The target was a Staphylococcus ribosomal protein eL8/eL30/eS12/Gadd45 domain-containing protein.

Target sequence: MNQQQILNFLGLAMRAGKVKTGESVILAELKKHRLKLVLIASDASDNTKNNLINKCHSYQTPYRIISHRDDLGDALGKSARVNIGITDQGFAKKLMSMIDE

Starting nanobody, numbered sequentially along the chain: QVQLQESGGGVVGPGGSLRLACAFSGRISSNMIMAWFRQTPGEERDFVAAIMLKSDSTSYGDFVEGRFTITRDNAKNTVNLQMNFLKPEDTADYYCAAFNRTESGRNVLYWGQGTQVTVSS

The predicted pose of the binder on its target:
């Protein structure tokens, strides 16, 4: 799937109110099992990526590493973002399907 | 710059079907996503379905549970929502929406006027 189409769909998810961002917010939502997918910027540091991956494993939440922080931020209409949480299963399943193609 | 007009709402009994249509015109990009949302009084709009104009790829909100199908008719410039096995919980105003990221990176969301669906015994 074209990465631009993935980012465009992520933007729709944000407008639909189904996106959370921010390290502390993501961790809190993971602990409450409210995230259906975590997206991690490919240009995040190895420490950041490994920490997020470990937390996703601990809370049995799927994750994907995609794009870059500036592109992810732009998709949400915000500044650079290294972590993004998807709270809706429909959006999460579609995003994973688009990414895995 | 994008004009959206919904139609097809009405009153139906539980288990019934309705077909909503959204006519769209104006400055349409192949990168646009067309979507349906719904709203009950006092609540925020909830995601129902989306179709990506470039690929015809579709997505649905969890509550749809396979009961609704979004399609598009290129000849009529419409996006349709076939709703089957309707429940009283599906009673809402249904809105057509168009979403695009502009070349400047801005996210733009256009809304139609809405069409009422009432599911009652």
């Amino acid at each position: 799937m074209n990465q631009q189409q993935i980012l465009n769909f992520l933007g729709l998810a944000m407008r639909a109110g189904k996106v959370k961002t921010g390290e502390s917010v993501i961790l809190a939502e993971l602990k409450k099992h409210r995230l259906k997918l975590v997206l991690i910027a490919s240009d995040a540091s190895d420490n950041t990526k490994n920490n997020l991956i470990n937390k996703c494993h601990s809370y049995q939440t799927p994750y994907r590493i995609i794009s870059h922080r500036d592109d992810l931020g732009d998709a949400l209409g915000k500044s650079a973002r290294v972590n993004i949480g998807i709270t809706d299963q429909g959006f999460a399943k579609k995003l994973m399907s688009m990414i895995d193609e | 710059q994008v004009q959206l007009q919904e139609s097809g709402g009405g009153v139906v009994g539980p288990g019934g079907s309705l077909r909503l249509a959204c006519a769209f015109s104006g400055r349409i990009s192949s990168n646009m996503i067309m979507a349906w949302f719904r709203q009950t009084p006092g609540e925020e709009r909830d995601f129902v379905a989306a179709i990506m104009l470039k690929s015809d790829s579709t997505s649905y909100g969890d509550f749809v549970e396979g009961r609704f199908t979004i399609t598009r008719d290129n000849a009529k410039n419409t996006v349709n929502l076939q709703m089957n096995f309707l429940k009283p919980e599906d009673t809402a105003d249904y809105y057509c929406a168009a979403f695009n990221r502009t070349e400047s990176g801005r996210n733009v969301l256009y809304w139609g006027q809405g069409t009422q669906v009432t599911v009652s015994s």

All structures and outcomes reported here are unverified predictions from a structural model, not measurements.

Put simply, F99N was predicted to make the binder stick about as tightly as before. In CDR3, F99 had packed against the target's helical N8, G11, L12 and R15. Asparagine kept only the packing on L12 and hydrogen-bonded to the N8 backbone, which may have offset the missing ring. Elsewhere, binder I33, D46 and M52 lost contacts with target L12, K18 and F9, respectively. The starting design remained the running best.

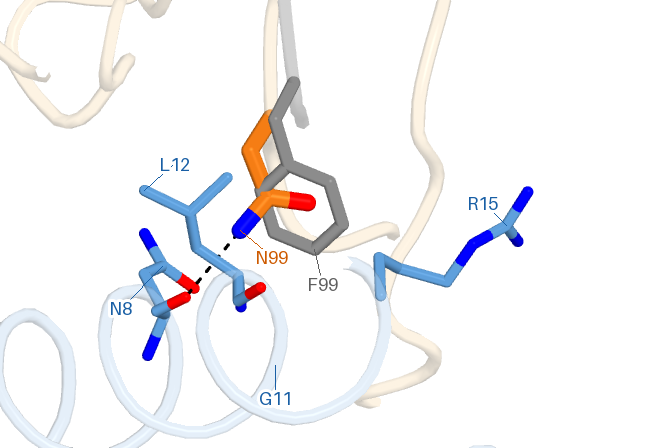
F99N beside target N8, G11, L12 and R15, with the old side chain gray, the new one orange and target residues blue. Only one of the repeated predictions is pictured each time, with dashes for its possible hydrogen bonds; the text counts only contacts that most of the models share.

I33Q yielded a binder expected to grip the target far less firmly than the running best. In CDR1, I33 had rested on target N8, F9 and L12, and the mutant could not be placed reliably. A polar amide probably suited this largely hydrophobic patch poorly.

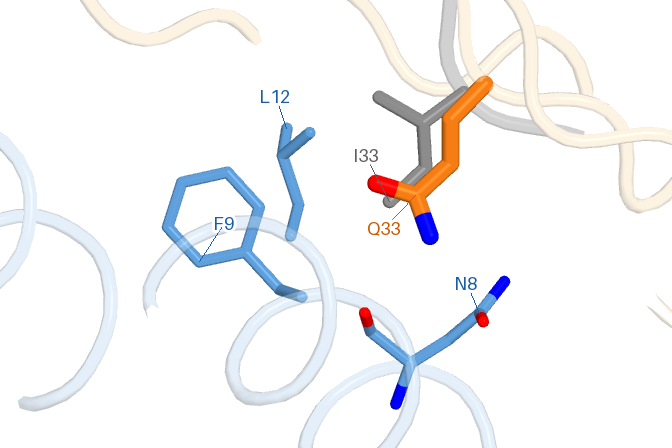
I33Q laid onto the earlier design's pose, with target N8, F9 and L12.

For predicted binding, N107G was beneficial, and this mutant became the running best. The CDR3 asparagine had hydrogen-bonded to the backbone of target A75, whereas glycine only grazed target R15. The contacts did not explain the gain, although glycine's flexibility may have let the loop settle more comfortably.

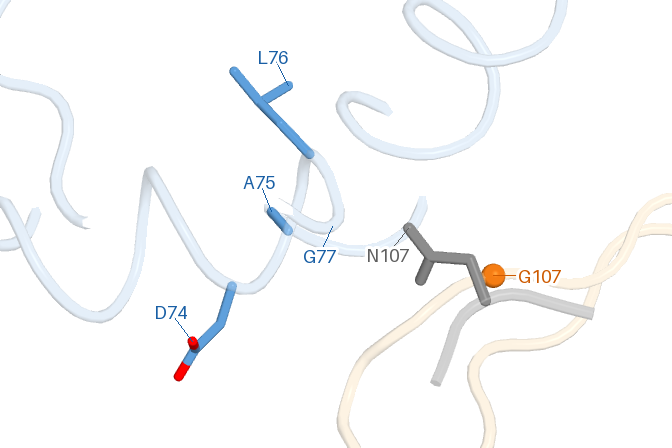
N107G with target D74, A75, L76 and G77.

Benchmarked against the running best, I33V ranked far lower for predicted binding. The packing on target N8, F9 and L12 again gave way to an uncertain pose. Valine is hydrophobic but one carbon smaller than isoleucine, so the two swaps together suggested that this site needed both nonpolar character and sufficient reach.

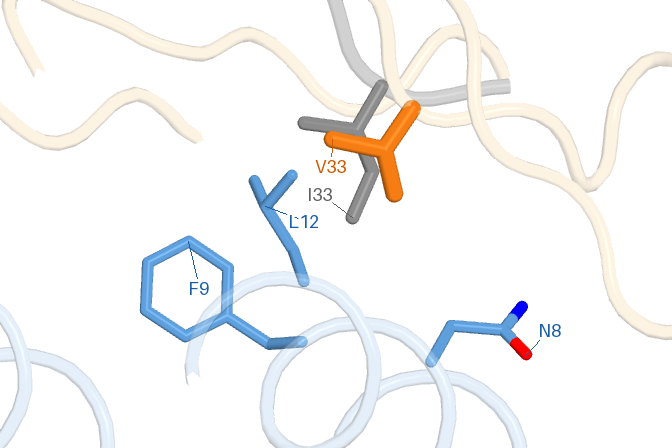
I33V with target N8, F9 and L12.

A50V made the binder stick less tightly in the model. The CDR2 alanine had only brushed target F9 and L12. Valine packed on F9, but binder S59 lost its own contact with F9, and binder T58 lost a backbone hydrogen bond to target K94. The extra bulk may have displaced these neighbors.

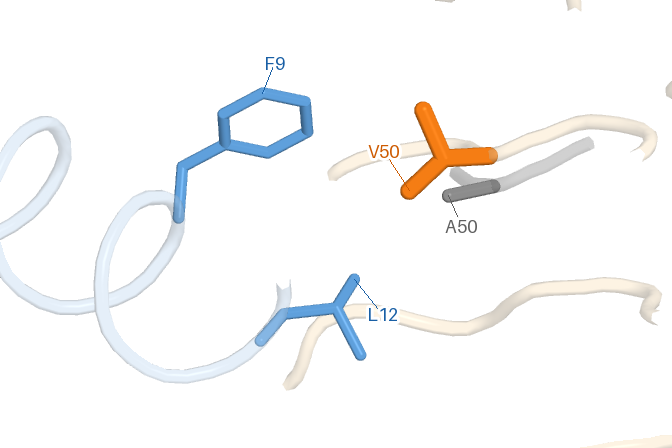
A50V with target F9 and L12.

S59I gave a binder whose computed grip was about as firm as that of the running best. The CDR2 serine had lain against target F9 and K94, while isoleucine lay against F9, G90 and F91. Binder F47 and K54 gained packing on target A16 and Q5, respectively, and binder D62 lost its packing on target Q89. These changes apparently balanced, and the swap was not kept.

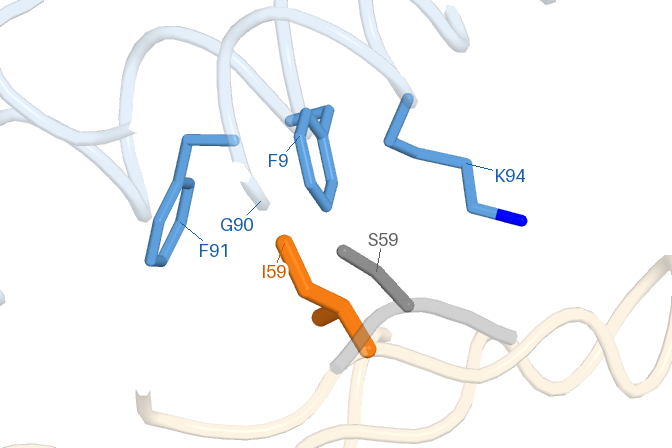
S59I with target F9, G90, F91 and K94.

For modelled binding, F99L was detrimental. Leucine retained the packing on target G11 and L12 but gave up N8 and R15. It offered neither the breadth of a ring nor the hydrogen bond that asparagine had made, which could explain why this more conservative swap fared poorly.

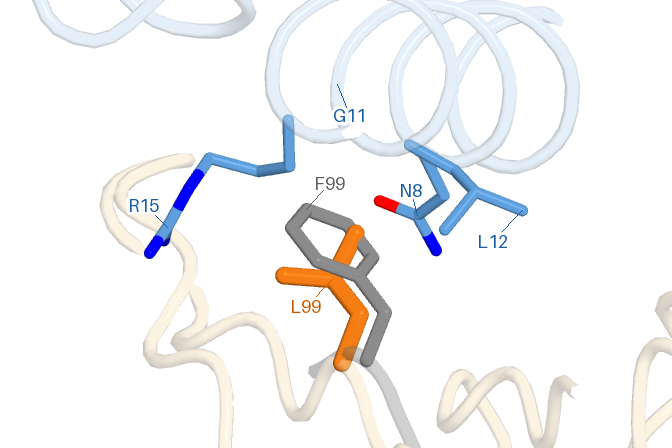
F99L with target N8, G11, L12 and R15.

Set against the running best, L109Y ranked lower for predicted binding. Like the CDR3 leucine it replaced, tyrosine packed on target R15, and it added a hydrogen bond to the backbone of target G11. Binder F47 gained packing on target A16, but binder F99 lost contact with R15. The larger ring may have crowded F99 at a cost the new contacts did not repay.

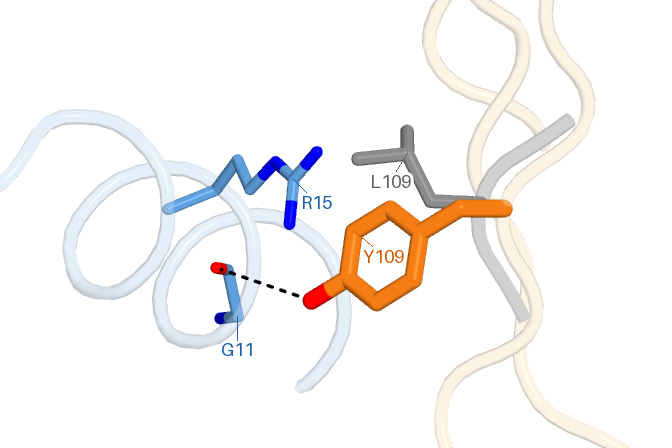
L109Y with target G11 and R15, the old binder laid onto the new pose.

In short, L109G was predicted to make the binder stick far less tightly. With the side chain that had packed on target R15 removed, no dependable pose emerged. Alongside the tyrosine result, this suggested that the position needed a hydrophobic side chain of moderate size.

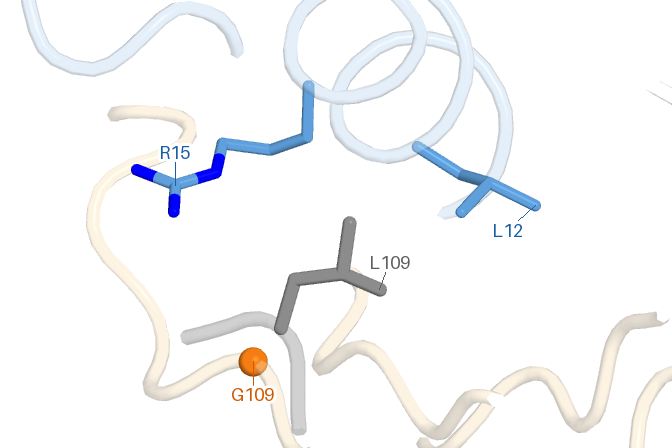
L109G laid onto the earlier design's pose, with target L12 and R15.

G105L yielded a binder expected to hold the target about as firmly as the running best. This CDR3 glycine had scarcely met target D74, and leucine found no lasting contact, although binder G107 gained a backbone hydrogen bond to target R15. The position seemed peripheral, and the swap was not retained.

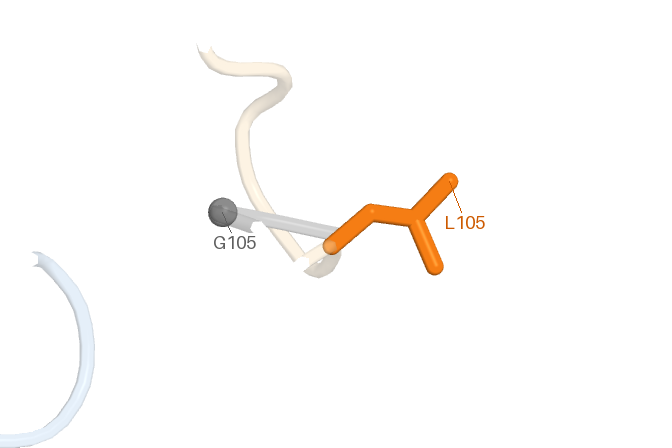
G105L, the old binder laid onto the new pose, with no target residue close enough to draw.

For predicted binding, F99Y was highly beneficial, and it joined N107G in the running best. Tyrosine preserved the ring's packing on target N8, G11, L12 and R15. In the framework, binder R45 gained a backbone hydrogen bond to the target's loop residue K18, and binder F47 gained packing on target G90. No hydrogen bond from the new hydroxyl to the target was seen, so the benefit may have come from a better seating of the whole binder.

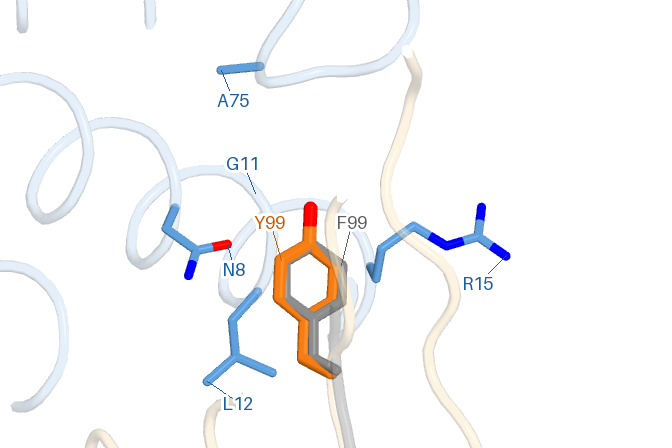
F99Y with target N8, G11, L12, R15 and A75.

Benchmarked against the running best, R101K ranked higher for computed binding and was carried forward. By this stage, the CDR3 arginine only skimmed target Q4, L7, N8, D74 and A75. Lysine packed against the helical D74 and formed a salt bridge with it. Both side chains are positive, so the slimmer lysine probably placed its charge better.

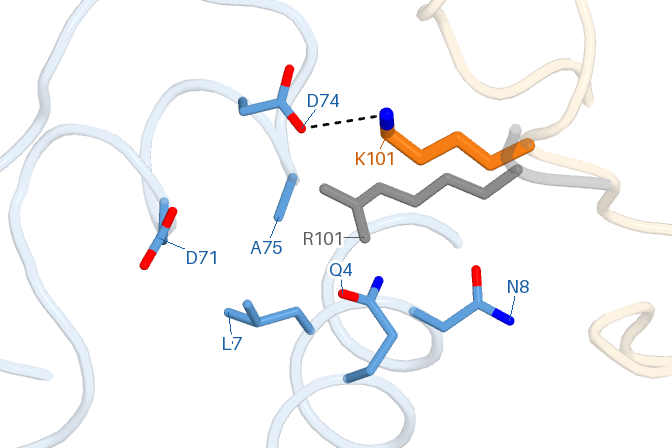
R101K with target Q4, L7, N8, D71, D74 and A75.

Put simply, S55H left the binder sticking about as tightly as before in the model. The CDR2 serine had made only glancing contact with target Q5, and histidine hydrogen-bonded to it. That bond brought no clear gain, and the swap was not adopted.

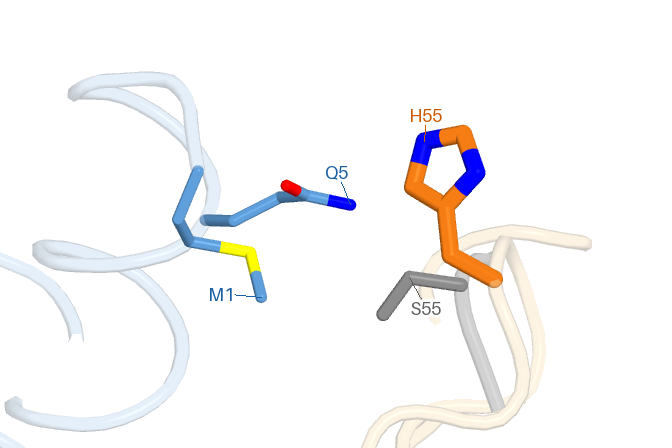
S55H with target M1 and Q5.

S55N produced a binder predicted to grip about as firmly as the running best, and serine stayed. Asparagine also turned the faint contact with target Q5 into a hydrogen bond. Both swaps may simply have traded bonds to water for a bond to the target.

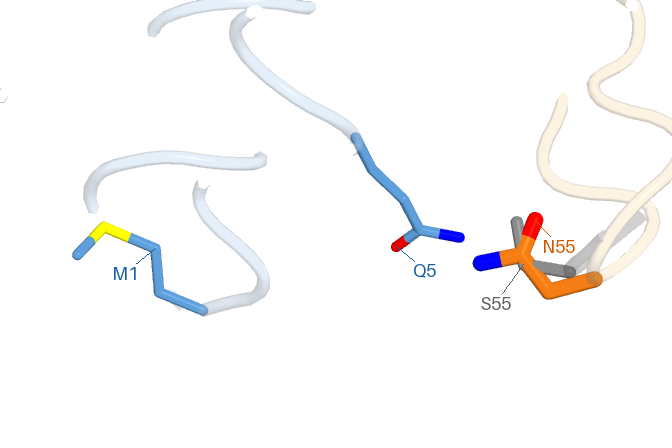
S55N with target M1 and Q5.

For expected binding, K101E was severely detrimental. The packing and salt bridge with target D74 were replaced by a hydrogen bond to target Q4. Binder G107 gained a backbone hydrogen bond to target R15, but binder R45, F47 and L109 lost contacts with target K18, G90 and A16, respectively. Repulsion between glutamate and D74 probably shifted the binder.

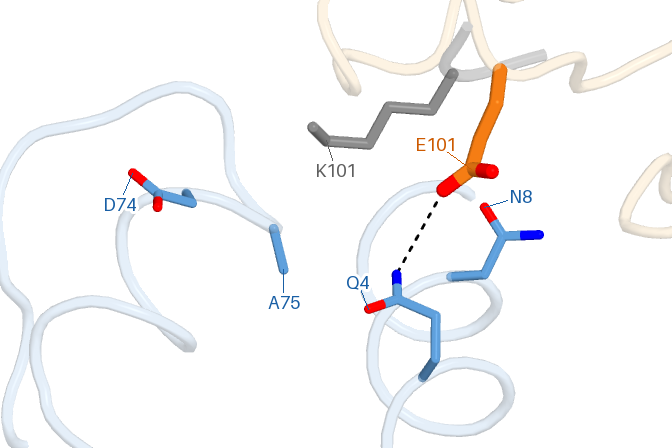
K101E with target Q4, N8, D74 and A75.

Compared with the running best, M52F ranked about equally for predicted binding. The CDR2 methionine had packed on target F9 and M98. Phenylalanine kept both and added Q5, but binder N31 lost its backbone hydrogen bond to target N8. The site apparently accepted either hydrophobic side chain, and methionine was retained.

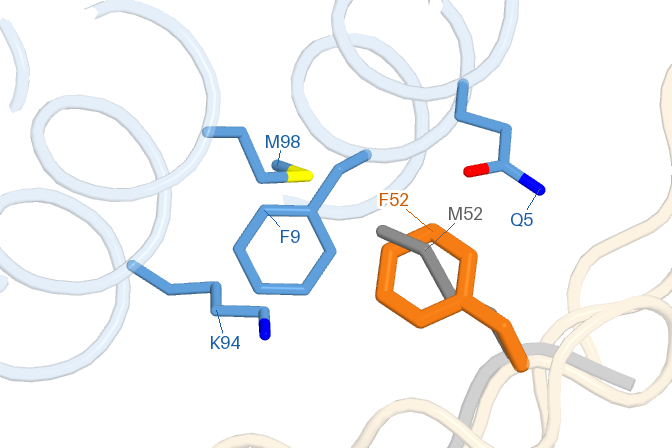
M52F with target Q5, F9, K94 and M98.

The best design overall was N107G+F99Y+R101K, which had a confidently modelled interface and ranked far above the start for predicted binding.

Final sequence: QVQLQESGGGVVGPGGSLRLACAFSGRISSNMIMAWFRQTPGEERDFVAAIMLKSDSTSYGDFVEGRFTITRDNAKNTVNLQMNFLKPEDTADYYCAAYNKTESGRGVLYWGQGTQVTVSS

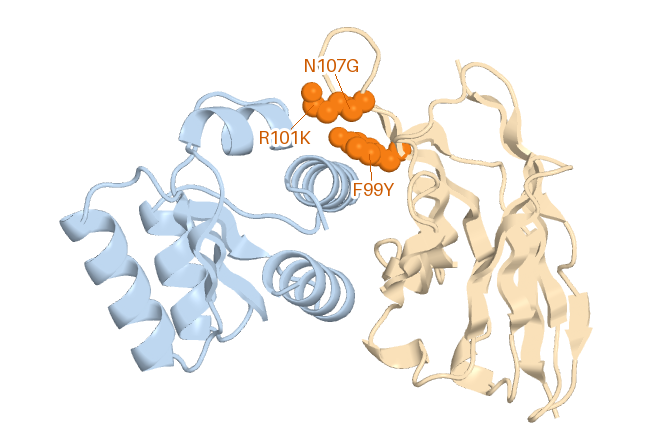
The final complex, with the target pale blue, the binder pale orange and side chains that differ from the start as orange spheres.

The predictions favored a binder that covered the target's helical face from N8 to A16, using isoleucine at binder position 33, tyrosine at 99 and a medium-sized hydrophobic residue such as leucine at 109. They also favored lysine at 101, paired with target D74, and glycine over asparagine at 107. Binder position 52 took either methionine or phenylalanine against target F9 and M98. In supporting roles, binder F37 and F47 packed on target F91, binder S57, T58 and S59 met target K94, and binder D62 formed a salt bridge with target K93.

The predictions disfavored a smaller or polar residue at binder position 33, added bulk at 50, leucine at 99, glycine or tyrosine at 109, and a negative charge facing target D74. Extra hydrogen bonds at 55 and larger hydrophobic side chains at 59 or 105 offered no clear advantage.